A lone tyrosine sits among the charged and hydrophobic side chains of a largely helical site on a bacterial HEPN domain-containing protein. That protein is our target, and the binder is a 116-residue nanobody. Every structure and binding effect described here comes from computation, and none has been measured.

Target sequence: MMPHEEWLIKAEHDLQAAVMLKSNSNLLDTSVYHTQQCAEKALKAFLVYHKREIEKTHHLKPLLDACSAIDHEFFILKKDVIFLSPFAAEFRYPGECLIPDESDVMSAITSAEKILYFIKRKFL

Starting nanobody: EVQLQASGGGLVQAGGSLRLSCAASRSSLRLSLMGWYRQAPGKQRELVASIYYTGYAEYPDSVKGRFAISRDNAENTVYLQMNSLKPEDTAVYYCNTIGFGLGEFWGQGTQVTVSS

Predicted structure:
Amino acid sequence: MMPHEEWLIKAEHDLQAAVMLKSNSNLLDTSVYHTQQCAEKALKAFLVYHKREIEKTHHLKPLLDACSAIDHEFFILKKDVIFLSPFAAEFRYPGECLIPDESDVMSAITSAEKILYFIKRKFL
Amino acid sequence: EVQLQASGGGLVQAGGSLRLSCAASRSSLRLSLMGWYRQAPGKQRELVASIYYTGYAEYPDSVKGRFAISRDNAENTVYLQMNSLKPEDTAVYYCNTIGFGLGEFWGQGTQVTVSS
């Protein structure tokens, strides 16, 4: 299996997790975390395919910038990347509370899907 | 592994309606991106609708407001409701999917002919 395909499989697993978790109102924050992870891994898959070194980062914006340097069409993902960026769990600080509602979760899943399938199309 | 069966095409008068359906073999639709494309003679294939797992749909301006895509995830089926049809909508319509863990798959297409 090619290295970029391994990253895509992991991204797809994160999307599956987000969808499963959205049905439990106590786990909506965990659900959106997995939407961010899906996007992160999909962007990393593209960079690996083009033989770029990937930084050990959870920040989506640098990953999107690196992808855009290869293929300008990645600009269309900017709004989705901005929307998903705060959902990385390790960027939460004490006293800060972002509790997504069901609408936020559905929007996050849609944004992760848009990023994932945009990138998968590049390999077809 | 994924087979797409498109149906519902035919001949219709301008201003009429048609509903296309596309059934996929098993698991391909659960988290897949589904879409409808069309190709008129001498033209490039163009997207006419896409729909994500969440039901979020996208359309080009040429069909927005006239076409509606929907999906039934339990039946692995996607539909395209085409209203206010124009002669310019005459084309072969293809359903497609980008499957979860899968490549891109295309149906064989169904002819839609809109007469004036």
């Amino acid at each position: 299996m090619m290295p970029h395909e391994e990253w895509l499989i992991k991204a797809e697993h994160d999307l599956q997790a987000a969808v499963m978790l959205k049905s439990n109102s106590n786990l909506l924050d965990t659900s959106v975390y997995h939407t961010q992870q899906c996007a992160e891994k999909a962007l990393k898959a593209f960079l690996v395919y083009h033989k770029r070194e990937i930084e050990k980062t959870h920040h989506l914006k640098p990953l999107l910038d690196a992808c855009s340097a290869i293929d300008h069409e990645f600009f269309i993902l900017k709004k989705d990347v901005i929307f998903l960026s705060p959902f990385a769990a390790e960027f939460r600080y004490p006293g800060e509370c972002l509790i997504p509602d069901e609408s936020d979760v559905m929007s996050a899943i849609t944004s992760a899907e848009k990023i994932l399938y945009f990138i998968k199309r590049k390999f077809l | 592994e994924v087979q797409l069966q498109a149906s519902g095409g035919g001949l219709v008068q301008a201003g009429g309606s048609l509903r296309l359906s596309c059934a996929a073999s098993r698991s391909s639709l659960r988290l897949s991106l589904m879409g409808w494309y069309r190709q008129a003679p001498g033209k490039q294939r163009e997207l006419v609708a896409s729909i994500y797992y969440t039901g979020y749909a996208e359309y080009p301006d040429s069909v927005k407001g006239r076409f509606a895509i929907s999906r039934d995830n339990a039946e692995n089926t996607v539909y395209l409701q085409m209203n206010s049809l124009k002669p310019e909508d005459t084309a072969v319509y293809y359903c497609n999917t980008i499957g979860f863990g899968l490549g891109e798959f295309w149906g064989q297409g169904t002819q839609v002919t809109v007469s004036s």

Residues are numbered sequentially along each chain, without an antibody numbering scheme. The tyrosine is the target's Tyr117, which the starting binder meets with Leu31 and Leu33 of CDR1, Tyr52 of CDR2 and Ile98 of CDR3. Each round edits the baseline, the best design so far, and is compared with it.

## Round 1: Position 58

Q: What happens when E58L puts a leucine in CDR2?

A: Predicted affinity decreases sharply. The binder's Glu58 only grazes the target's Lys114, while leucine makes no lasting contact, and the binder's Phe100 loses target Leu15. A negative charge near that lysine may matter more than the light touch suggests. The starting design remains the baseline.

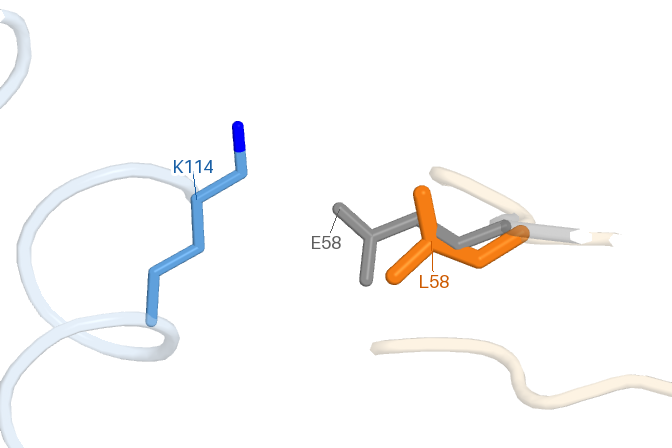
E58L beside target Lys114, with the old side chain gray, the new one orange and target residues blue. Only one of the repeated predictions is pictured each time, with dashes for its possible hydrogen bonds; the text follows the consensus of the predictions, so the two can differ.

## Round 2: Positions 56 and 58

Q: How does the CDR2 pair Y56Q/E58Y fare?

A: It brings a large decrease in predicted affinity, with no reliable placement of the binder. The edits remove both the ring resting on target Thr110 and the acid near Lys114. Either loss could be responsible, and neither edit is kept.

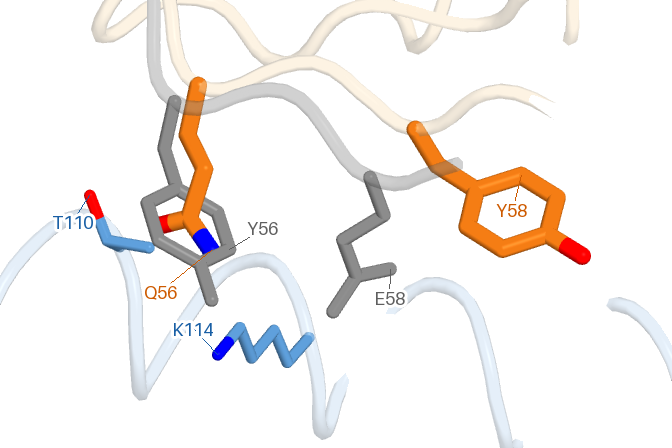
Y56Q/E58Y with target Thr110 and Lys114.

## Round 3: Position 54

Q: What does T54Y do in CDR2?

A: Predicted affinity decreases steeply, and the binding pose becomes uncertain. The binder's Thr54 lies against target Met106 and Ile109 and hydrogen-bonds to Thr110. A much bulkier tyrosine may be hard to accommodate in this version of the binder, so the baseline stands.

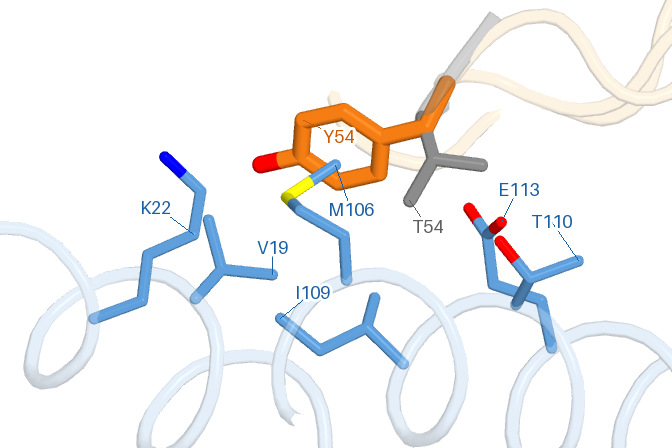
T54Y among target Lys22, Met106, Ile109 and Thr110.

## Round 4: Positions 53 and 58

Q: What comes of Y53F/E58I, both in CDR2?

A: The result is a large decrease in predicted affinity and no dependable pose. The binder's Tyr53 touches target Val19 and Lys22, and its backbone bonds to Glu113. Phenylalanine removes only a hydroxyl, but the acid at 58 goes too, so the hydroxyl's role is unresolved. The pair is dropped.

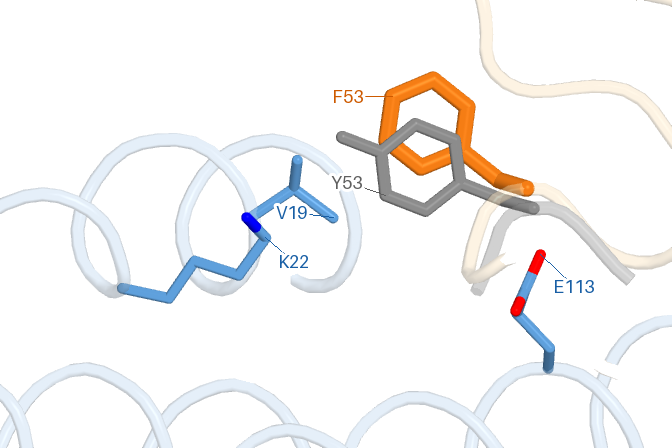
Y53F near target Val19, Lys22 and Glu113.

## Round 5: Positions 31 and 58

Q: How does L31M/E58W, spanning CDR1 and CDR2, compare?

A: Predicted affinity decreases heavily, and the complex cannot be modelled with confidence. The binder's Leu31 covers target Gln16 and Val19, with a backbone hydrogen bond to Tyr117. Methionine is similarly hydrophobic, so losing Glu58 is a plausible cause, though unproven. The baseline is unchanged.

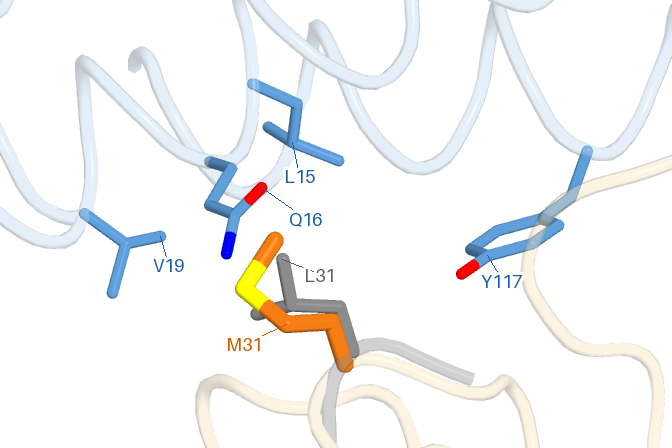
L31M with target Leu15, Gln16, Val19 and Tyr117.

## Round 6: Position 32

Q: What follows from S32F in CDR1?

A: Predicted affinity increases. The binder's Ser32 hardly reaches target Tyr117, whereas phenylalanine nestles among Leu15, Gln16, Val19, Glu113 and Tyr117. Its ring probably fills space that serine leaves empty, covering hydrophobic groups and the carbon portions of polar side chains.

The neighbors adjust. The binder's Leu31 gives up its contacts, Arg30 reaches target Val19, Leu33 gains a backbone hydrogen bond to Glu113, and Phe100 picks up Ile9. S32F joins the baseline.

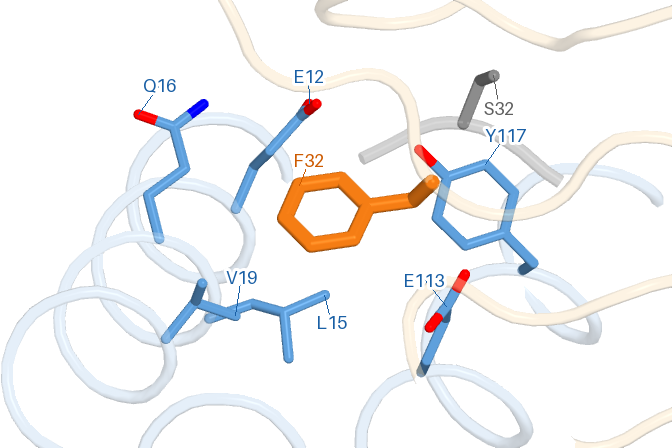
S32F among target Leu15, Gln16, Val19, Glu113 and Tyr117.

## Round 7: Positions 54 and 101

Q: What is the effect of T54Y/G101V, in CDR2 and CDR3?

A: The pair increases predicted affinity. The binder's Tyr54 gives up threonine's hydrogen bond to target Thr110, keeps Met106 and Ile109, and adds Lys22. At 101, glycine's backbone bonds to target Glu12 and Lys120 give way to valine packing against Glu5 and Ile9. In CDR1, Leu29 and Arg30 gain target Gln16, and Phe32 gains Glu12.

Both edits carry forward. T54Y alone lowered predicted affinity in round 3, so its effect seems to depend on Phe32, Val101 or both. The credit here cannot be divided.

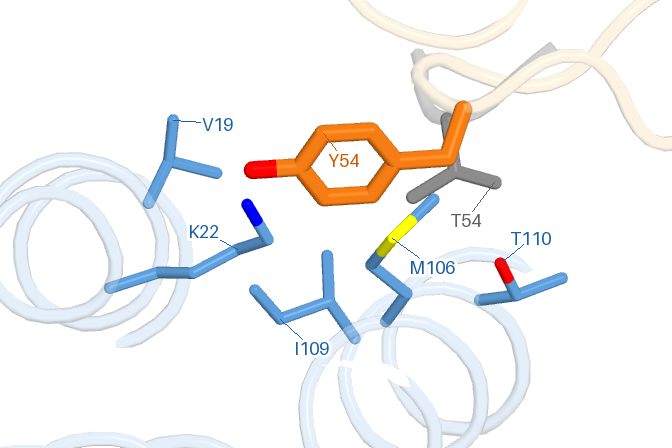
T54Y with target Lys22, Met106, Ile109 and Thr110.

## Round 8: Positions 29 and 53

Q: Where does L29Q/Y53R, in CDR1 and CDR2, leave the design?

A: Predicted affinity decreases greatly, and no convincing pose emerges. In the baseline, the binder's Leu29 rests on target Gln16 and Tyr53 on Val19. Both replacements are more polar, and arginine may be unwelcome over a valine with Lys22 nearby. Neither is retained.

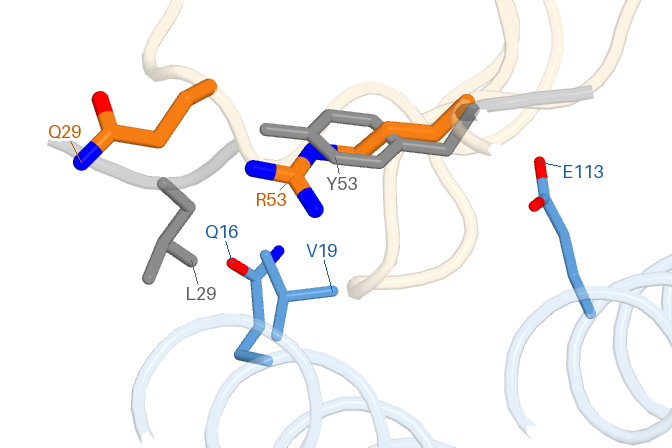
L29Q/Y53R laid onto the earlier design's pose, with target Gln16, Val19 and Glu113.

## Round 9: Positions 29 and 56

Q: And L29Y/Y56S, in the same two loops?

A: A steep decrease in predicted affinity follows, with the binder's placement in doubt. Tyr56 of the binder spans target Thr110 and Lys114, a reach serine probably cannot match. The larger ring at 29, by target Gln16, could also contribute. The baseline holds.

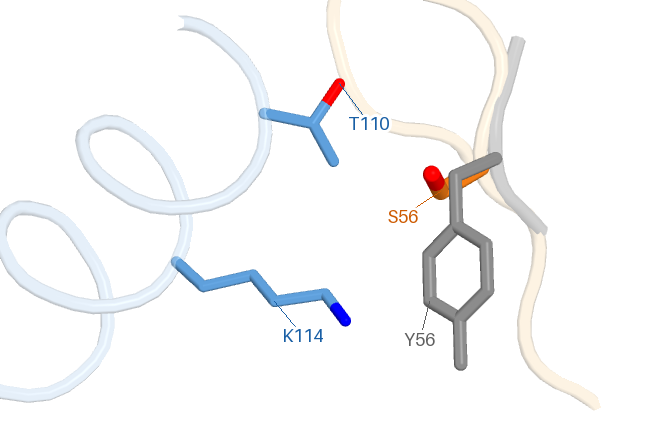
Y56S laid onto the earlier design's pose, with target Thr110 and Lys114.

## Round 10: Positions 52 and 56

Q: What if Y52I/Y56V exchanges CDR2 rings for branched side chains?

A: Predicted affinity decreases sharply, leaving no trustworthy pose. Both binder tyrosines lie on target Thr110 and Lys114, and Tyr52 also meets Glu113. Flat rings with polar tips plausibly suit this polar stretch of helix better than short hydrophobic groups. The tyrosines stay.

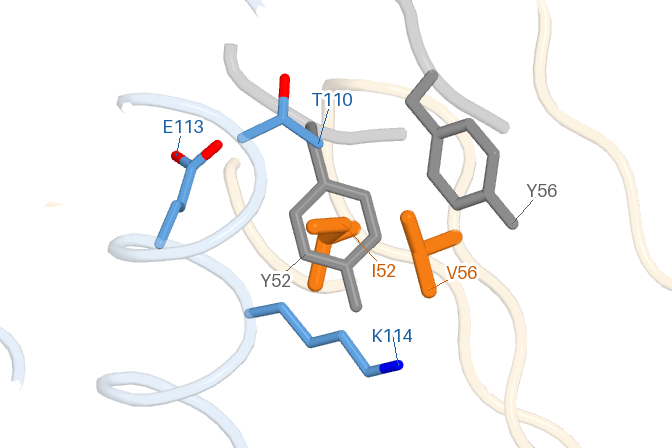
Y52I/Y56V with target Thr110, Glu113 and Lys114.

## Round 11: Positions 33 and 56

Q: How does L33I/Y56S, in CDR1 and CDR2, turn out?

A: The decrease in predicted affinity is large. Like leucine, the binder's Ile33 touches target Tyr117 and bonds to Glu113 through its backbone. Ser56, however, lets go of Thr110 and Lys114. The binder's Phe32 also loses target Glu12, and Glu104 loses Leu124. The contacts point toward position 56 without proving it, and both edits are discarded.

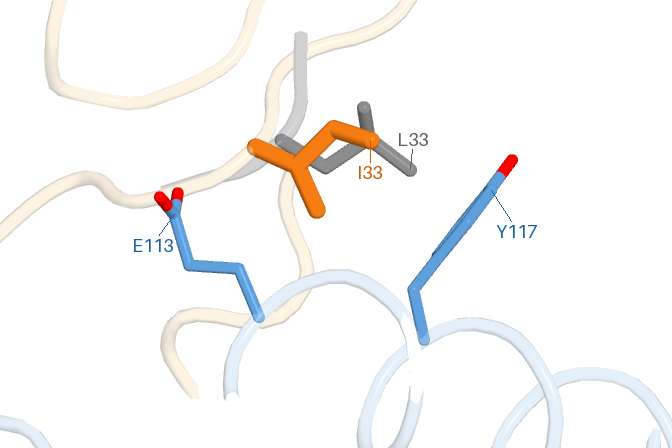
L33I beside target Glu113 and Tyr117.

## Round 12: Positions 32 and 102

Q: What does F32K/L102M do across CDR1 and CDR3?

A: It decreases predicted affinity severely, and the pose is unresolved. Lysine puts a charge where the binder's Phe32 covers target Leu15, Val19 and Tyr117, likely a poor exchange despite the nearby glutamates. Methionine is a milder change for Leu102, which meets target Leu8, Lys120 and Phe123, but its share is unknown. The baseline stays.

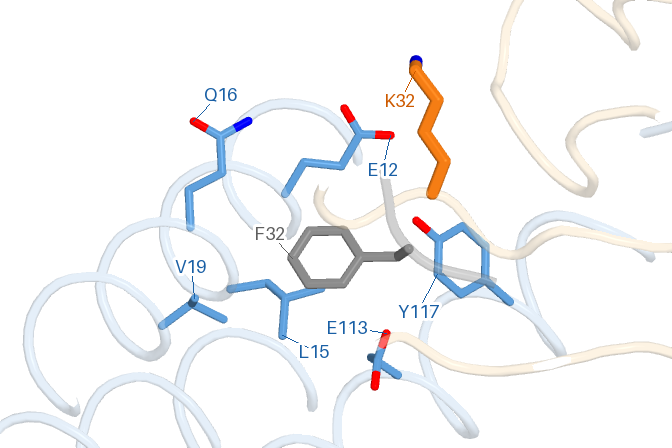
F32K among target Glu12, Leu15, Val19, Glu113 and Tyr117.

## Round 13: Positions 102 and 104

Q: What results from L102S/E104G in CDR3?

A: Predicted affinity decreases by a wide margin. The binder's Leu102 sits against target Leu8, Lys120 and Phe123, and Glu104 against Leu124, but neither small replacement holds a contact. Farther off, Phe32 loses target Glu12, and Tyr56 loses Thr110 and Lys114. Uncovering this hydrophobic end of the site may loosen the whole interface. Neither edit carries forward.

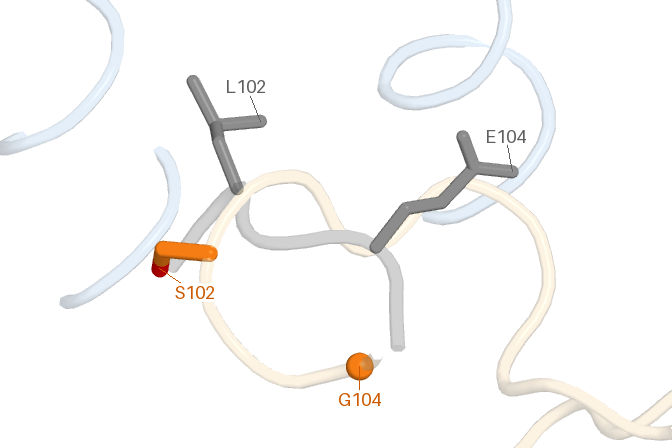
L102S/E104G with the old binder laid onto the new pose, where no target residue is close enough to draw.

## Round 14: Position 54

Q: How does Y54M compare in CDR2?

A: Predicted affinity is essentially unchanged. The binder's Met54 touches the same target residues as tyrosine: Lys22, Met106 and Ile109. In this baseline, nonpolar reach seems to count for more than a ring or hydroxyl. With no gain, Tyr54 remains.

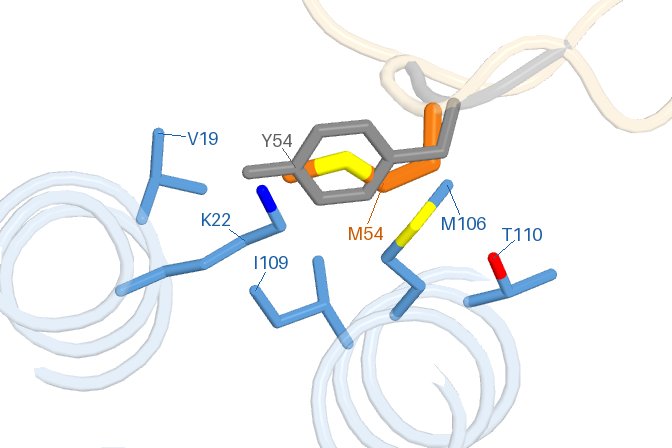
Y54M with target Lys22, Met106 and Ile109.

## Round 15: Positions 30 and 100

Q: What about R30S/F100L, in CDR1 and CDR3?

A: Predicted affinity stays about level. Serine at binder position 30 loses arginine's contact with target Val19 and its backbone bond to Gln16. Leu100 keeps phenylalanine's packing on target Ile9 and Glu12, but loses His13 and a backbone bond to Lys120. The lost contacts appear dispensable, unless the edits offset each other. The baseline is retained.

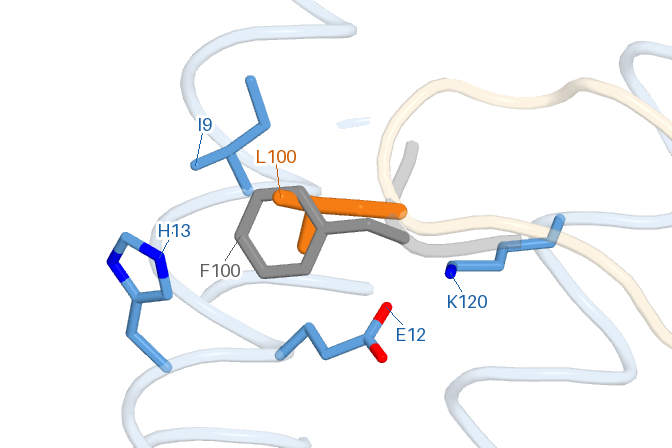
F100L near target Ile9, Glu12, His13 and Lys120.

## Round 16: Positions 53 and 99

Q: What does Y53L/G99A bring to CDR2 and CDR3?

A: Predicted affinity increases, and both edits enter the baseline. The binder's Leu53 preserves tyrosine's packing on target Val19 and its backbone bond to Glu113. Ala99 loses glycine's backbone bond to Lys120 and has no stable contact. The binder's Leu102 gains target Leu124, while Leu29 and Arg30 lose Gln16 and Phe32 loses Glu12.

These contacts do not readily explain the gain. Leucine may fit the valine well, or alanine may stiffen CDR3, but neither edit is tested alone.

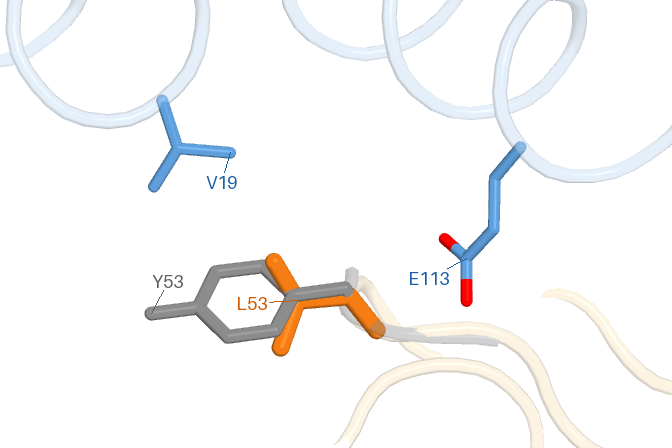
Y53L with target Val19 and Glu113.

## Round 17: Positions 58 and 98

Q: How does E58W/I98G play out in CDR2 and CDR3?

A: Predicted affinity decreases strongly. The binder's Glu58 forms a salt bridge with target Lys114 in this baseline, and tryptophan offers no lasting contact instead. Gly98 trades isoleucine's packing on target Tyr117 and Leu124 for backbone bonds to Tyr117 and Lys120. The binder's Tyr56, Val101 and Leu102 also shed contacts, though Arg30 regains its bond to target Gln16. The new bonds apparently cannot offset the losses, and the pair is set aside.

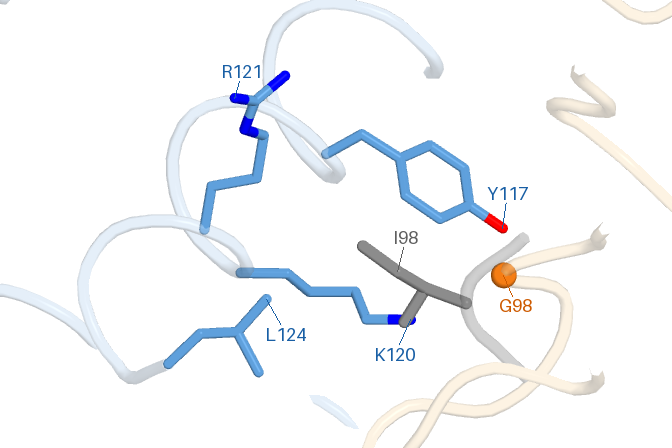
I98G with target Tyr117, Lys120, Arg121 and Leu124.

## Round 18: Position 96

Q: What does N96F do at the base of CDR3?

A: It causes a large decrease in predicted affinity. The binder's Asn96 just brushes target Arg121, and phenylalanine finds no steady partner. Phe100 gains target Glu12, Leu116 and Tyr117, but Phe32 loses Tyr117, Leu33 loses its bond to Glu113, and Ile98 loses Leu124. The added bulk may push the loops out of their preferred arrangement, so Asn96 stays.

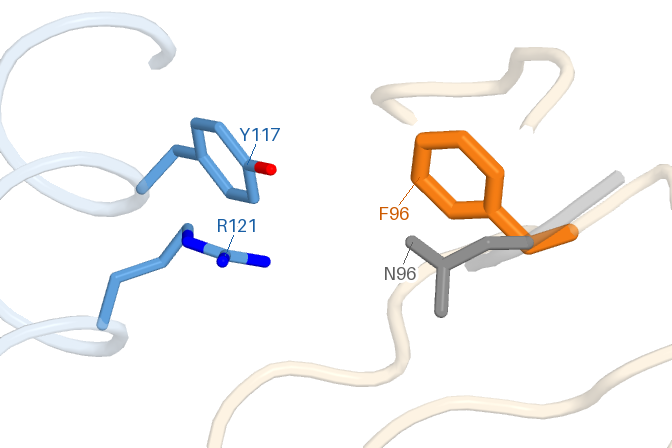
N96F near target Tyr117 and Arg121.

## What the target wants

The best design comes from round 16 and carries S32F/Y53L/T54Y/G99A/G101V. Its predicted affinity is far above that of the start, and its interface is modelled with confidence.

Final nanobody: EVQLQASGGGLVQAGGSLRLSCAASRSSLRLFLMGWYRQAPGKQRELVASIYLYGYAEYPDSVKGRFAISRDNAENTVYLQMNSLKPEDTAVYYCNTIAFVLGEFWGQGTQVTVSS

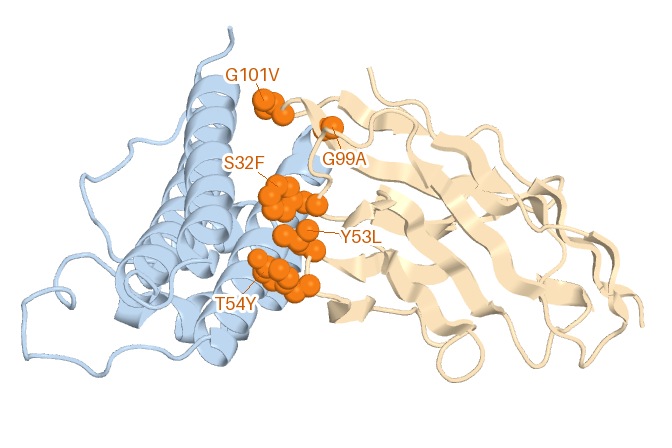
The final complex, with the target pale blue, the binder pale orange and side chains that differ from the start as orange spheres.

The predictions favor a large hydrophobic ring at binder position 32, between target Leu15, Val19 and Tyr117. S32F is the only edit that increases predicted affinity alone. Beside it, Leu33 touches Tyr117 and bonds to target Glu113 through its backbone.

In CDR2, they favor tyrosines at 52 and 56 over target Thr110 and Lys114, and glutamate at 58 to pair with that lysine. Leucine suits 53, against target Val19. Tyrosine or methionine serves at 54, against Met106 and Ile109, once Phe32 and Val101 are present.

In CDR3, the favored design places Ile98, Val101 and Leu102 along target Leu8, Ile9, Tyr117, Phe123 and Leu124, with alanine at 99. The binder's Glu104 also touches Leu124, and framework Tyr37 hydrogen-bonds to target Arg121. Positions 30 and 100 appear more forgiving.

The predictions argue against removing the acid at 58 or putting a bulky ring at 96. With less certainty, because these edits come in pairs, they also disfavor positive charge at 32 or 53 and smaller side chains at 52, 56, 98, 102 or 104.